# Designing a minibinder against the chloroplast ATP synthase epsilon chain

The target is the chloroplastic ATP synthase epsilon chain from Streptophyta, and the binder is a 92-residue minibinder.

Target sequence: MSFQVRIIAPNGIIWDSEAEEIILSTNTGKIGVLTNHTSLLTGLDIGTIRIRALNNQWNTLALMSGFAVIKDNVATIIVSEAENGANIKSEEAQTQLEEAKSYFNTAKGTKNEVEANLAVKRAETRLKASQNL

Starting design: DDEYDDDKLFFDLDFFFKFVDLIEKIIDDYFDDGGDNDELKELVRQLKRKIRQLKEAIKRHDGGDNKDTMKELEEIFEEIFDGINKYIDKRR

Structure prediction before any mutation:
Amino acid sequence: MSFQVRIIAPNGIIWDSEAEEIILSTNTGKIGVLTNHTSLLTGLDIGTIRIRALNNQWNTLALMSGFAVIKDNVATIIVSEAENGANIKSEEAQTQLEEAKSYFNTAKGTKNEVEANLAVKRAETRLKASQNL
Amino acid sequence: DDEYDDDKLFFDLDFFFKFVDLIEKIIDDYFDDGGDNDELKELVRQLKRKIRQLKEAIKRHDGGDNKDTMKELEEIFEEIFDGINKYIDKRR
Repeated sequence: MSFQVRIIAPNGIIWDSEAEEIILSTNTGKIGVLTNHTSLLTGLDIGTIRIRALNNQWNTLALMSGFAVIKDNVATIIVSEAENGANIKSEEAQTQLEEAKSYFNTAKGTKNEVEANLAVKRAETRLKASQNL
Repeated sequence: DDEYDDDKLFFDLDFFFKFVDLIEKIIDDYFDDGGDNDELKELVRQLKRKIRQLKEAIKRHDGGDNKDTMKELEEIFEEIFDGINKYIDKRR
């Protein structure tokens, strides 16, 4: 049994396919969604979504902040940014993470600390997605 | 089986204002792109009207908290998502 998954960002529809399972990173923790899940509205943290397709292959996308609604066997995910991990080169993501950590080390204790911490979280998420994790 | 987290839905005003900001950007940048399809244009108008209704309901919730106000917020929010899915189905 399957349900529709849609991931939408300001630059368009990033994902629109059927799935057997998804794993969302919500504000209160990770949740798994299967077909016939009850209605749910939740906020999403910076984190991955993992999508198990009908062929049992997992796809992982990096999501920034957003929202998800599960209703009537449709998971509709609206986020400020989304990237398919397949489109992220792991070596580049690793380099970007190292750069974000270096920036954070210099930004600690300054007015830029919050921005730098978000940059690290974003880079970590993109690396995980590139590794299909 | 829904034994966890239904009672943990986020209904604070910051959550809803962030949602409104994000969905308006998506509608303006992607859905309302200046195309000639009258049916899609009408769906965008309906979405914008529902977003305005949501903003007004959020303000009422902040000033007068009751069960009917919370139900109204949930209903409008779900209608926006239904409209988004209808738009996507029609555009495809």

Nothing described here was made or tested in a laboratory: the structures are computed, and every statement about binding is a prediction.

## Helix 1 against the target's strands

The first mutation was Asp29→Ala, near the end of the binder's helix 1. If the starting design is edited this way, it is predicted to bind the target just as strongly. Asp29 only grazed the target's Pro10, and so did Ala29, so there was probably little to lose. Next door, the binder's Tyr30 picked up contact with Ile8 and side-chain hydrogen bonds to the backbone of Ala9 and Gly12, without a predicted net benefit. The starting design stayed the best design so far.

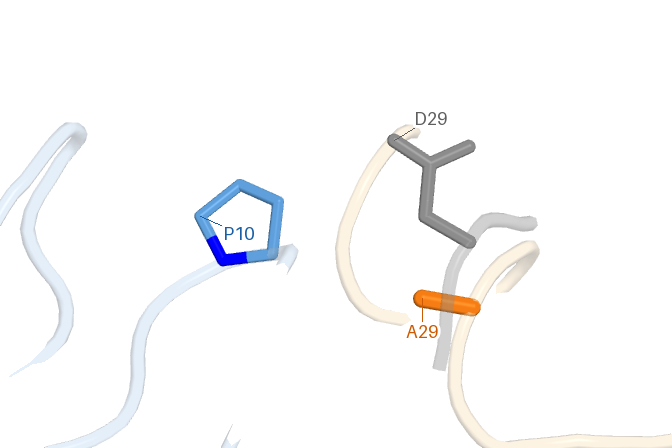
Asp29→Ala beside the target's Pro10, with the old side chain in gray, the new one in orange and the target in blue. Only one of the repeated predictions is pictured each time, with dashes for its possible hydrogen bonds; some don't hold up in repeat predictions, and the text doesn't count them.

The next mutant combined Phe19→Met + Leu22→Trp + Phe81→Leu, two changes in helix 1 and one in helix 3. Its affinity probably sinks below that of the best design so far. Leu22 had nestled among the target's Pro10, Phe67, Ile78, Val79 and Ser80; Trp22 lost Phe67 and Ile78. Met19 still met Phe67, and Leu81 swapped Thr76 for Phe67. The binder also shifted, and Ile88 lost Ile8. A bulky tryptophan may fit poorly at 22, but the three effects cannot be separated. The mutant was dropped.

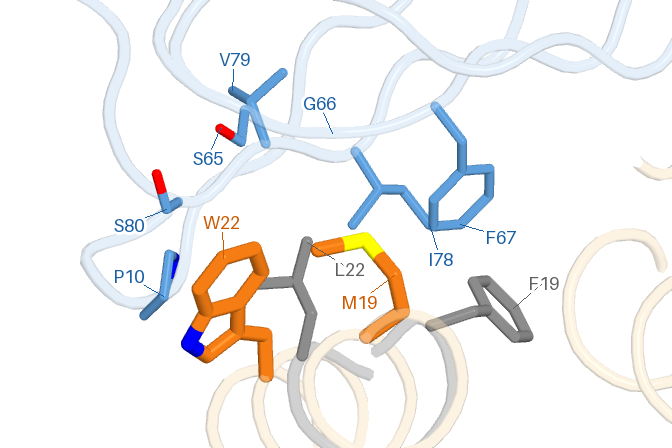
Phe19→Met and Leu22→Trp near the target's Pro10, Phe67, Ile78 and Val79.

Phe15→Arg replaced an aromatic side chain on helix 1 with a long, positively charged one. Against the target, this mutant is predicted to perform on par with the best design so far. Phe15 had rested on the target's Leu41 and Phe67. Arg15 instead formed a salt bridge with Asp45 and a side-chain hydrogen bond to the backbone of Leu44, as the binder shifted slightly. The new charge pairing probably made up for the lost hydrophobic contact. The starting design was kept.

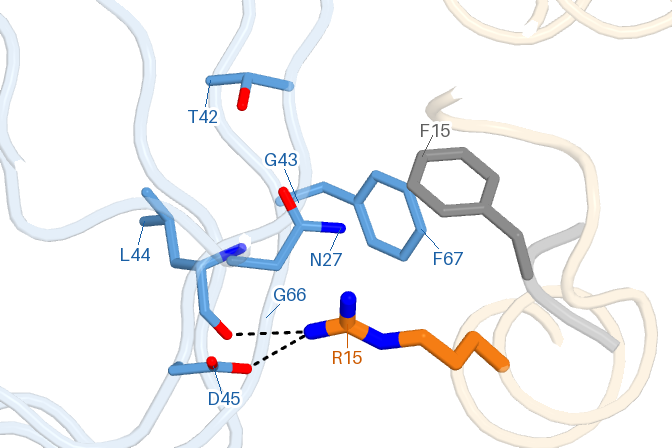
Phe15→Arg near the target's Leu44, Asp45 and Phe67.

## Helix 3, beside Lys71 and Leu41

In the Asp82→His mutant, the bond with the target is predicted to be as strong as in the best design so far. Asp82, on helix 3, had made a salt bridge with the target's Lys71; His82 made no steady contact. The binder's Glu78 also paired with Lys71 in the starting design, which may explain why the loss was tolerated. The mutation was not carried forward.

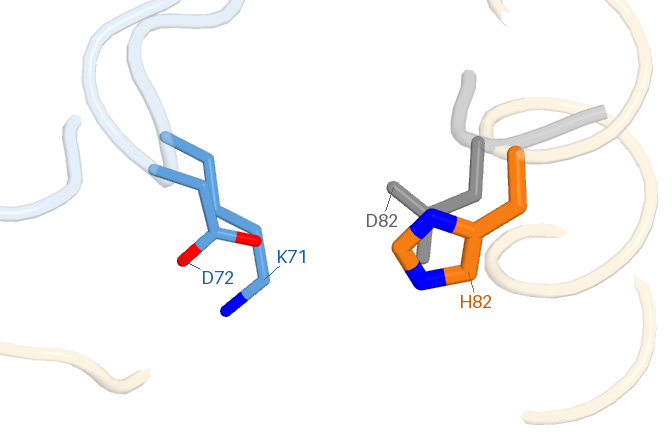
Asp82→His near the target's Lys71 and Asp72.

Phe77→Met came next, also on helix 3. Affinity for the target following this mutation is predicted to increase, with the best design so far as reference. Both side chains sat against the target's Leu41, but with Met77 in place the binder's Glu74 reached Leu41 too, while Leu9 let go of it. Methionine is slimmer and more flexible than phenylalanine, which may suit this spot better. Phe77→Met was kept, and the mutant became the best design so far.

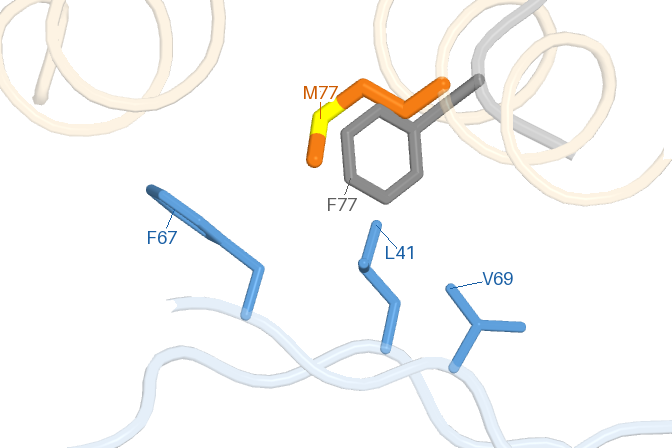
Phe77→Met near the target's Leu41, Phe67 and Val69.

## The two ends of the chain

Tyr4→Phe + Leu9→Ser + Arg92→Gln changed two residues in the opening loop and the last residue of the chain. This mutant should bind the target more tightly than the best design so far, according to the prediction. Residues 4 and 9 had no steady target contact before or after. Arg92 had paired with the target's Asp16 while sitting close to the like-charged Arg6; Gln92 kept a hydrogen bond to Asp16. Losing that repulsion may have helped, though no mutant isolates it from the other two changes. All three mutations were carried forward with Met77.

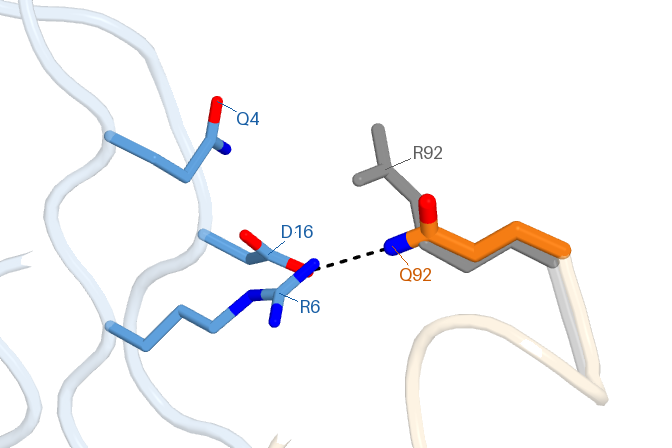
Arg92→Gln near the target's Arg6 and Asp16.

## The surface around Phe67 and Ile78

Phe15→Tyr + Leu22→Ile + Asn85→Arg touched both helices. If the best design so far is edited this way, it is predicted to bind the target less strongly. The binder settled in a different pose. Tyr15 moved to Pro10, Asn11, Gly12 and Ile13, with side-chain hydrogen bonds to the backbone of Ala9 and Gly12. Ile22 touched only Ile8, and Arg85 gave up hydrogen bonds to Arg6 and Thr76 for a salt bridge with Asp45. The new polar contacts apparently did not pay for the old interface, whichever mutation disrupted it. The mutant was set aside.

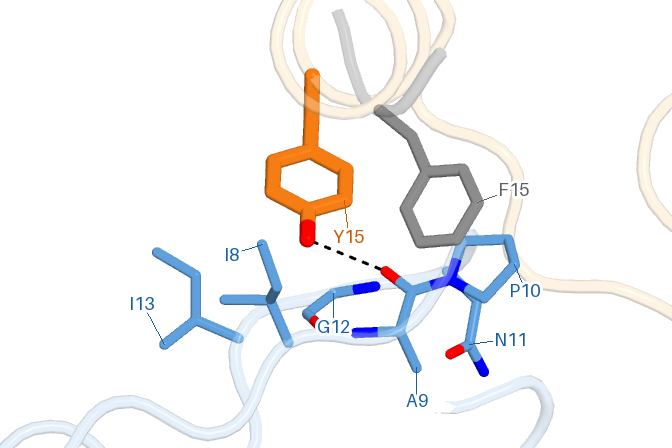
Phe15→Tyr near the target's Ala9, Pro10, Gly12 and Ile13, with the old binder laid onto the new pose.

Phe19→Leu + Ile23→Tyr + Asn85→Leu also spanned helices 1 and 3. This mutant's affinity probably sinks far below that of the best design so far. The pose changed again: Leu19 merely grazed Ile8 after losing Phe67 and Ile78, Tyr23 lay against Ile78, and Leu85 traded its hydrogen bonds for contact with Gly66. Losing polar contacts at 85 may have hurt, but the trio hides each share. None of it was kept.

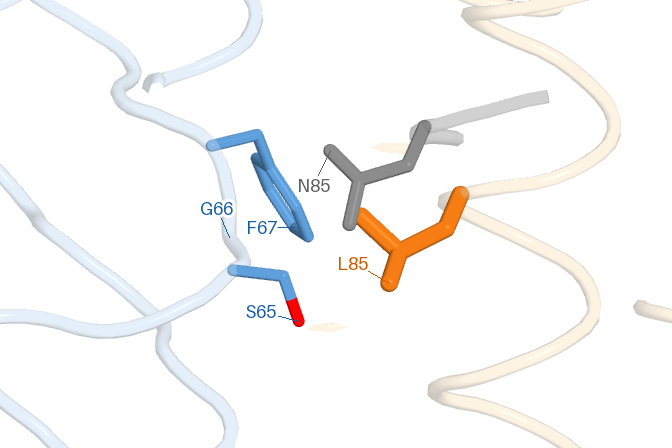
Asn85→Leu near the target's Ser65, Gly66 and Phe67, with the old binder laid onto the new pose.

Phe19→Leu was then tried alone. Against the target, it is predicted to perform worse than the best design so far. Phe19 had touched both Phe67 and Ile78; Leu19 kept only Phe67. Elsewhere, Phe81 lost Phe67 and Ala68, although Phe15 gained Leu41. The smaller, non-aromatic side chain probably covers less of this hydrophobic surface. Phe19 stayed.

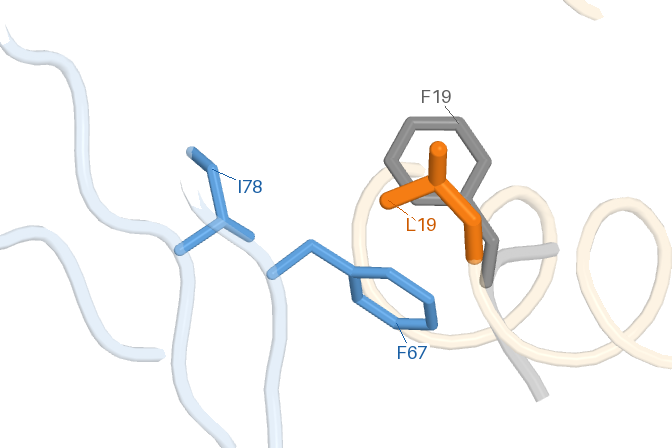
Phe19→Leu near the target's Phe67 and Ile78.

## Around Pro10 and Ile13

Lys18→Arg + Tyr30→Phe + Glu74→Ile combined two changes on helix 1 with one on helix 3. In this mutant, the bond with the target is predicted to be as strong as in the best design so far. Arg18 grazed Phe67 just as Lys18 had. Phe30 kept Tyr30's contacts with Gly12 and Ile13, which suggests that the ring matters more there than the hydroxyl. Ile74 only brushed Leu41, but Phe15 now reached it. The best design so far was unchanged.

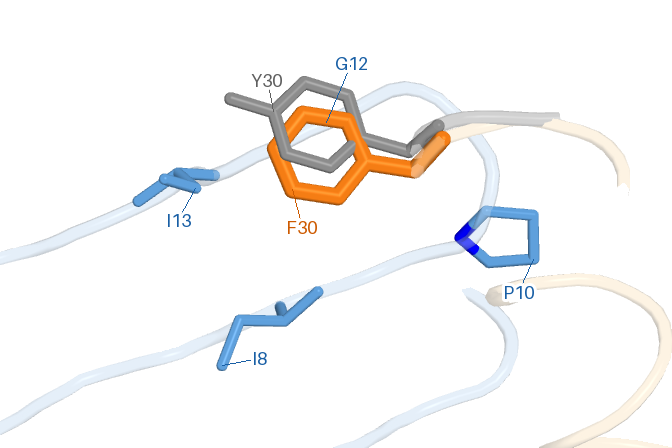
Tyr30→Phe near the target's Pro10, Gly12 and Ile13.

Leu22→Phe + Asp29→Ile + Asp89→Glu followed. Affinity for the target is predicted to decrease sharply, with the best design so far as reference. Phe22 gained Gly66 but lost Pro10, while Ile29 still grazed Pro10 and Glu89 preserved the salt bridge with Arg6. Around them, Phe19 lost Ile78, Lys25 lost Pro10 and Ile26 lost Ile8. The larger ring at 22 may have crowded its neighbors, though the grouping leaves that open. The mutant was rejected.

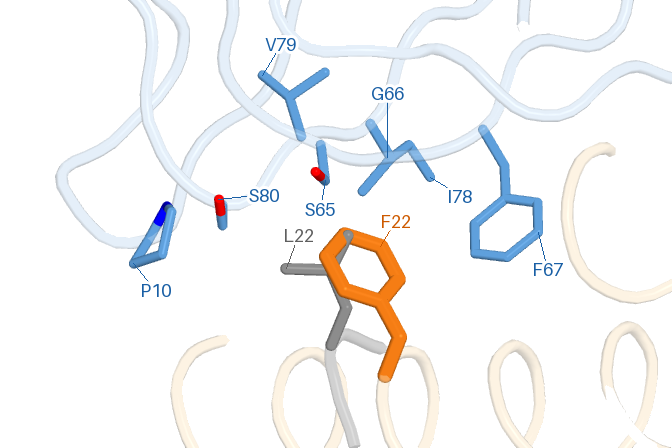
Leu22→Phe near the target's Pro10, Gly66, Phe67 and Ile78.

Phe15→Tyr + Tyr30→Asn + Phe81→Tyr should bind the target far less tightly than the best design so far, by prediction. Tyr15 still met Phe67. Asn30 gave up Gly12 and Ile13 for a side-chain hydrogen bond to the backbone of Pro10, and Tyr81 lost Ala68 but gained a similar bond to the backbone of Phe67. All three swaps made the binder's surface more polar, a plausible cost here, but their shares are unknown. They were discarded.

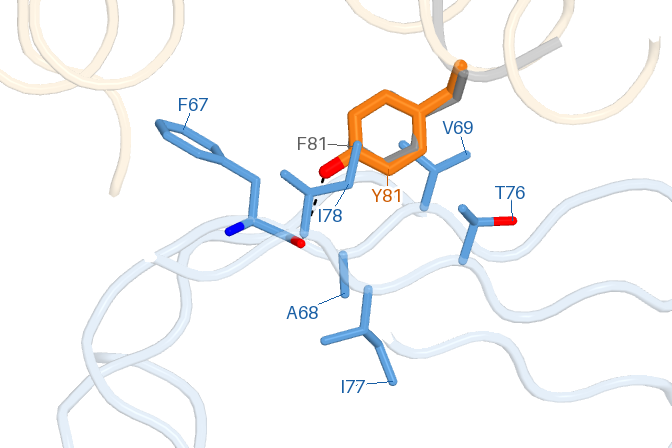
Phe81→Tyr near the target's Phe67, Ala68, Val69 and Ile78.

Phe15→Trp + Tyr30→Trp + Asp89→Ala paired two large aromatics with the removal of a charge. If the best design so far is edited this way, it is predicted to bind the target far less strongly. Trp15 spread over Asn27, Gly43, Leu44, Asp45 and Phe67. Trp30 added Ile8 and side-chain hydrogen bonds to the backbone of Ala9 and Pro10. Ala89, however, lost the salt bridge with Arg6, and Leu22 lost Phe67. The missing charge pair may be part of the cost; the gains clearly did not cover it. The best design so far stood.

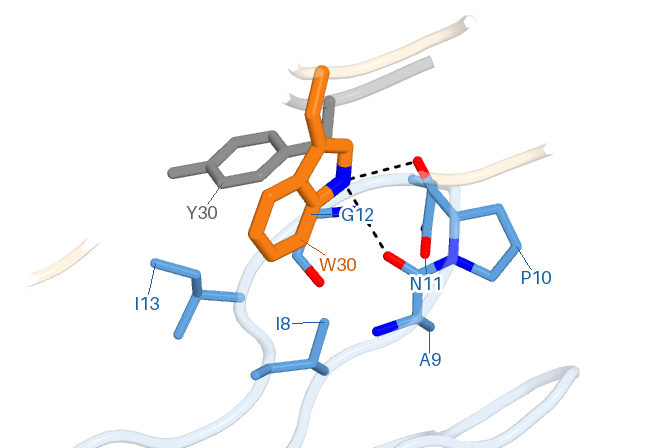
Tyr30→Trp near the target's Ile8, Pro10, Gly12 and Ile13.

## Across the binder's two helices

Glu74→Ile, on helix 3, was tested by itself. This mutant's affinity probably stays level with that of the best design so far. Ile74 only skimmed Leu41, which Glu74 had touched more firmly, but Phe15 moved into contact with the same residue. That exchange may explain the balance. Glu74 was retained.

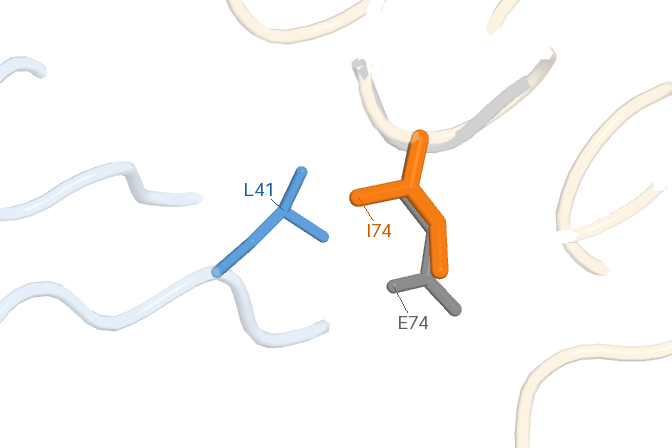
Glu74→Ile near the target's Leu41.

Leu22→Met + Ile26→Met + Phe81→Tyr altered three residues facing the target's hydrophobic strands. Against the target, this mutant is predicted to perform worse than the best design so far. Met22 lost Phe67 and Ile78, and Met26 lost Ala9 and Ile78. Tyr81 kept all of Phe81's contacts and added a side-chain hydrogen bond to the backbone of Phe67. The flexible methionines may hold this surface less well, but the blame cannot be divided. The mutations were dropped.

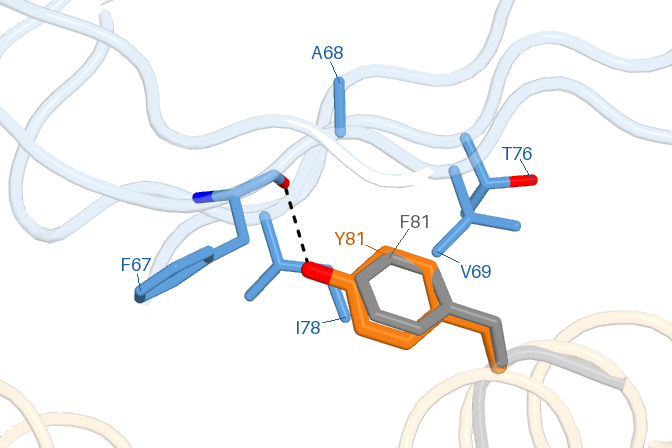
Phe81→Tyr near the target's Phe67, Val69, Thr76 and Ile78.

Ile26→Val + Ile84→Asn + Asn85→Trp changed one residue in helix 1 and two in helix 3. In this mutant, the bond with the target is predicted to be far weaker than in the best design so far. The binder took a different pose, with Val26 against Val69 and Thr76 instead of Ile8, Ala9, Pro10 and Ile78. Asn84 made no steady contact, and Trp85 grazed Gly43 and Phe67 in place of its former hydrogen bonds. Swapping small polar Asn85 for a bulky ring may have contributed. The mutant went no further.

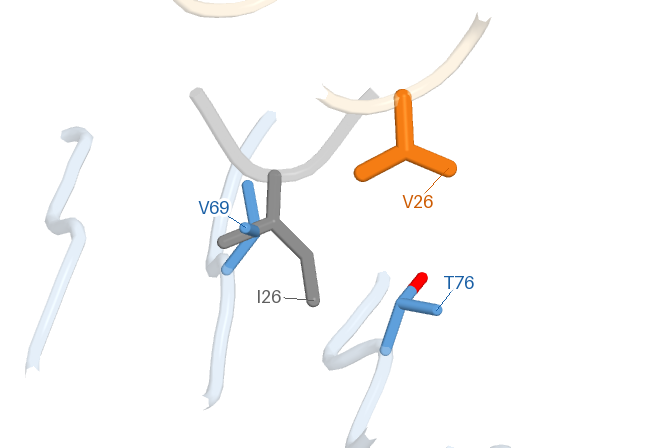
Ile26→Val near the target's Val69 and Thr76, with the old binder laid onto the new pose.

## From the helix edge to Phe81

Lys18→Arg on helix 1 was also tried alone. Affinity for the target is predicted to be maintained, with the best design so far as reference. Both side chains carry a positive charge and merely skim Phe67, so little probably changed. Lys18 remained.

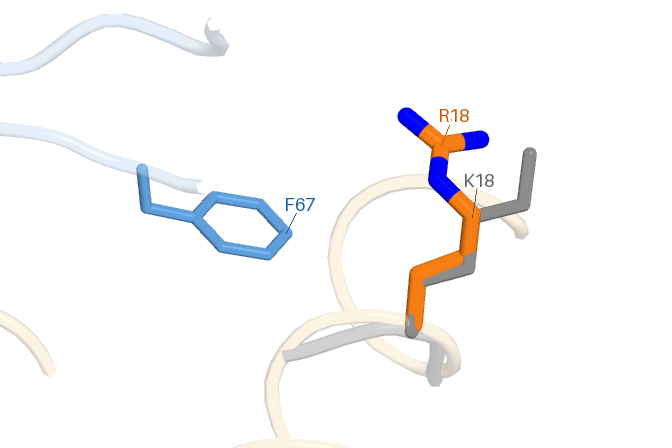
Lys18→Arg near the target's Phe67.

Phe15→Val + Ile26→Val + Gln92→Met should bind the target far less tightly than the best design so far, again by prediction. Val15 held on to Phe67, but Val26 kept only Pro10, and Met92 grazed Asp16 without Gln92's hydrogen bond. Phe19 also lost Ile78. Two smaller side chains and one less polar one probably weakened the interface together, in unknown proportions. All were rejected.

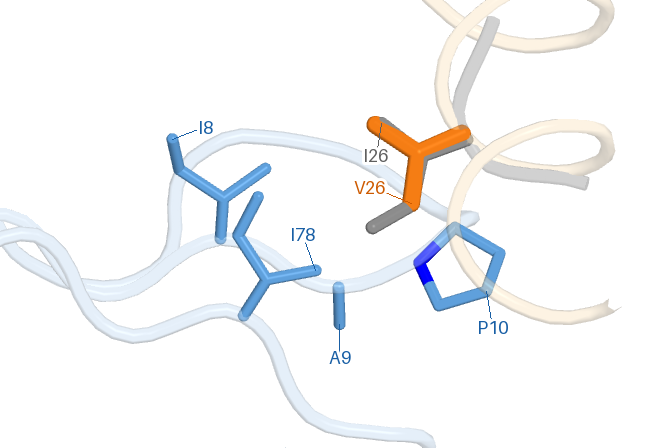
Ile26→Val near the target's Ile8, Ala9, Pro10 and Ile78.

Phe81→Tyr, in the middle of helix 3, was then made alone. If the best design so far is edited this way, it is predicted to bind the target far less strongly. Phe81 had touched Phe67, Ala68, Val69, Thr76 and Ile78; Tyr81 kept only Val69 and Thr76, and Ile26 lost Ile78. A hydroxyl is probably unwelcome on such a hydrophobic patch. The contacts don't explain why the trio containing this same mutation was predicted to lose less. Phe81 was kept.

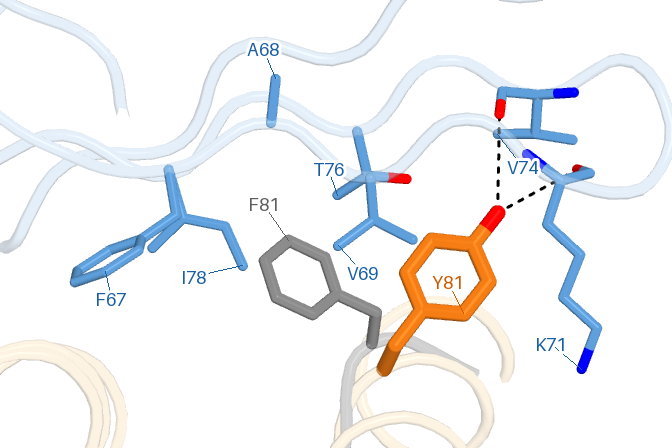
Phe81→Tyr near the target's Phe67, Ala68, Val69 and Ile78.

## The overall best design

The best design overall carries Tyr4→Phe + Leu9→Ser + Phe77→Met + Arg92→Gln, and its predicted affinity is far above that of the starting design.

Final design: DDEFDDDKSFFDLDFFFKFVDLIEKIIDDYFDDGGDNDELKELVRQLKRKIRQLKEAIKRHDGGDNKDTMKELEEIMEEIFDGINKYIDKRQ

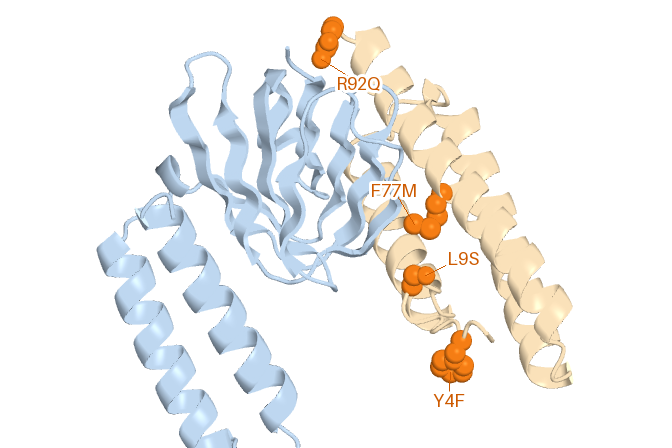
The whole final complex, with the target in pale blue, the binder in pale orange and the side chains that differ from the start as orange spheres.

## What this target wants from a binder

The predictions favor a hydrophobic core facing the target's Phe67 and Ile78. Phenylalanine has the clearest support at binder positions 19 and 81: leucine alone cost affinity at 19, and tyrosine alone cost much more at 81. At 77, beside Leu41, methionine is favored over phenylalanine.

Leu22 and Ile26 bridge Pro10 and Ile78. Every replacement tried there sat in a losing group, so keeping them is sensible but not proven. The same caution covers Asn85, which hydrogen-bonds Arg6 and Thr76, and Asp89, which pairs with Arg6. At 30, an aromatic ring seems to suit Gly12 and Ile13, and phenylalanine was tolerated. At 92, glutamine arrived in a winning group, and its neutral, polar side chain suits a place between Arg6 and Asp16.

Positions 18, 29, 74 and 82 look forgiving toward the single changes tried. Position 15 accepted arginine in the starting design, while its other replacements came only in losing groups.

The main things to avoid are a hydroxyl at 81 and a smaller side chain at 19. New hydrogen bonds or salt bridges are also a poor guide on their own: several mutants gained them and were still predicted to bind less well.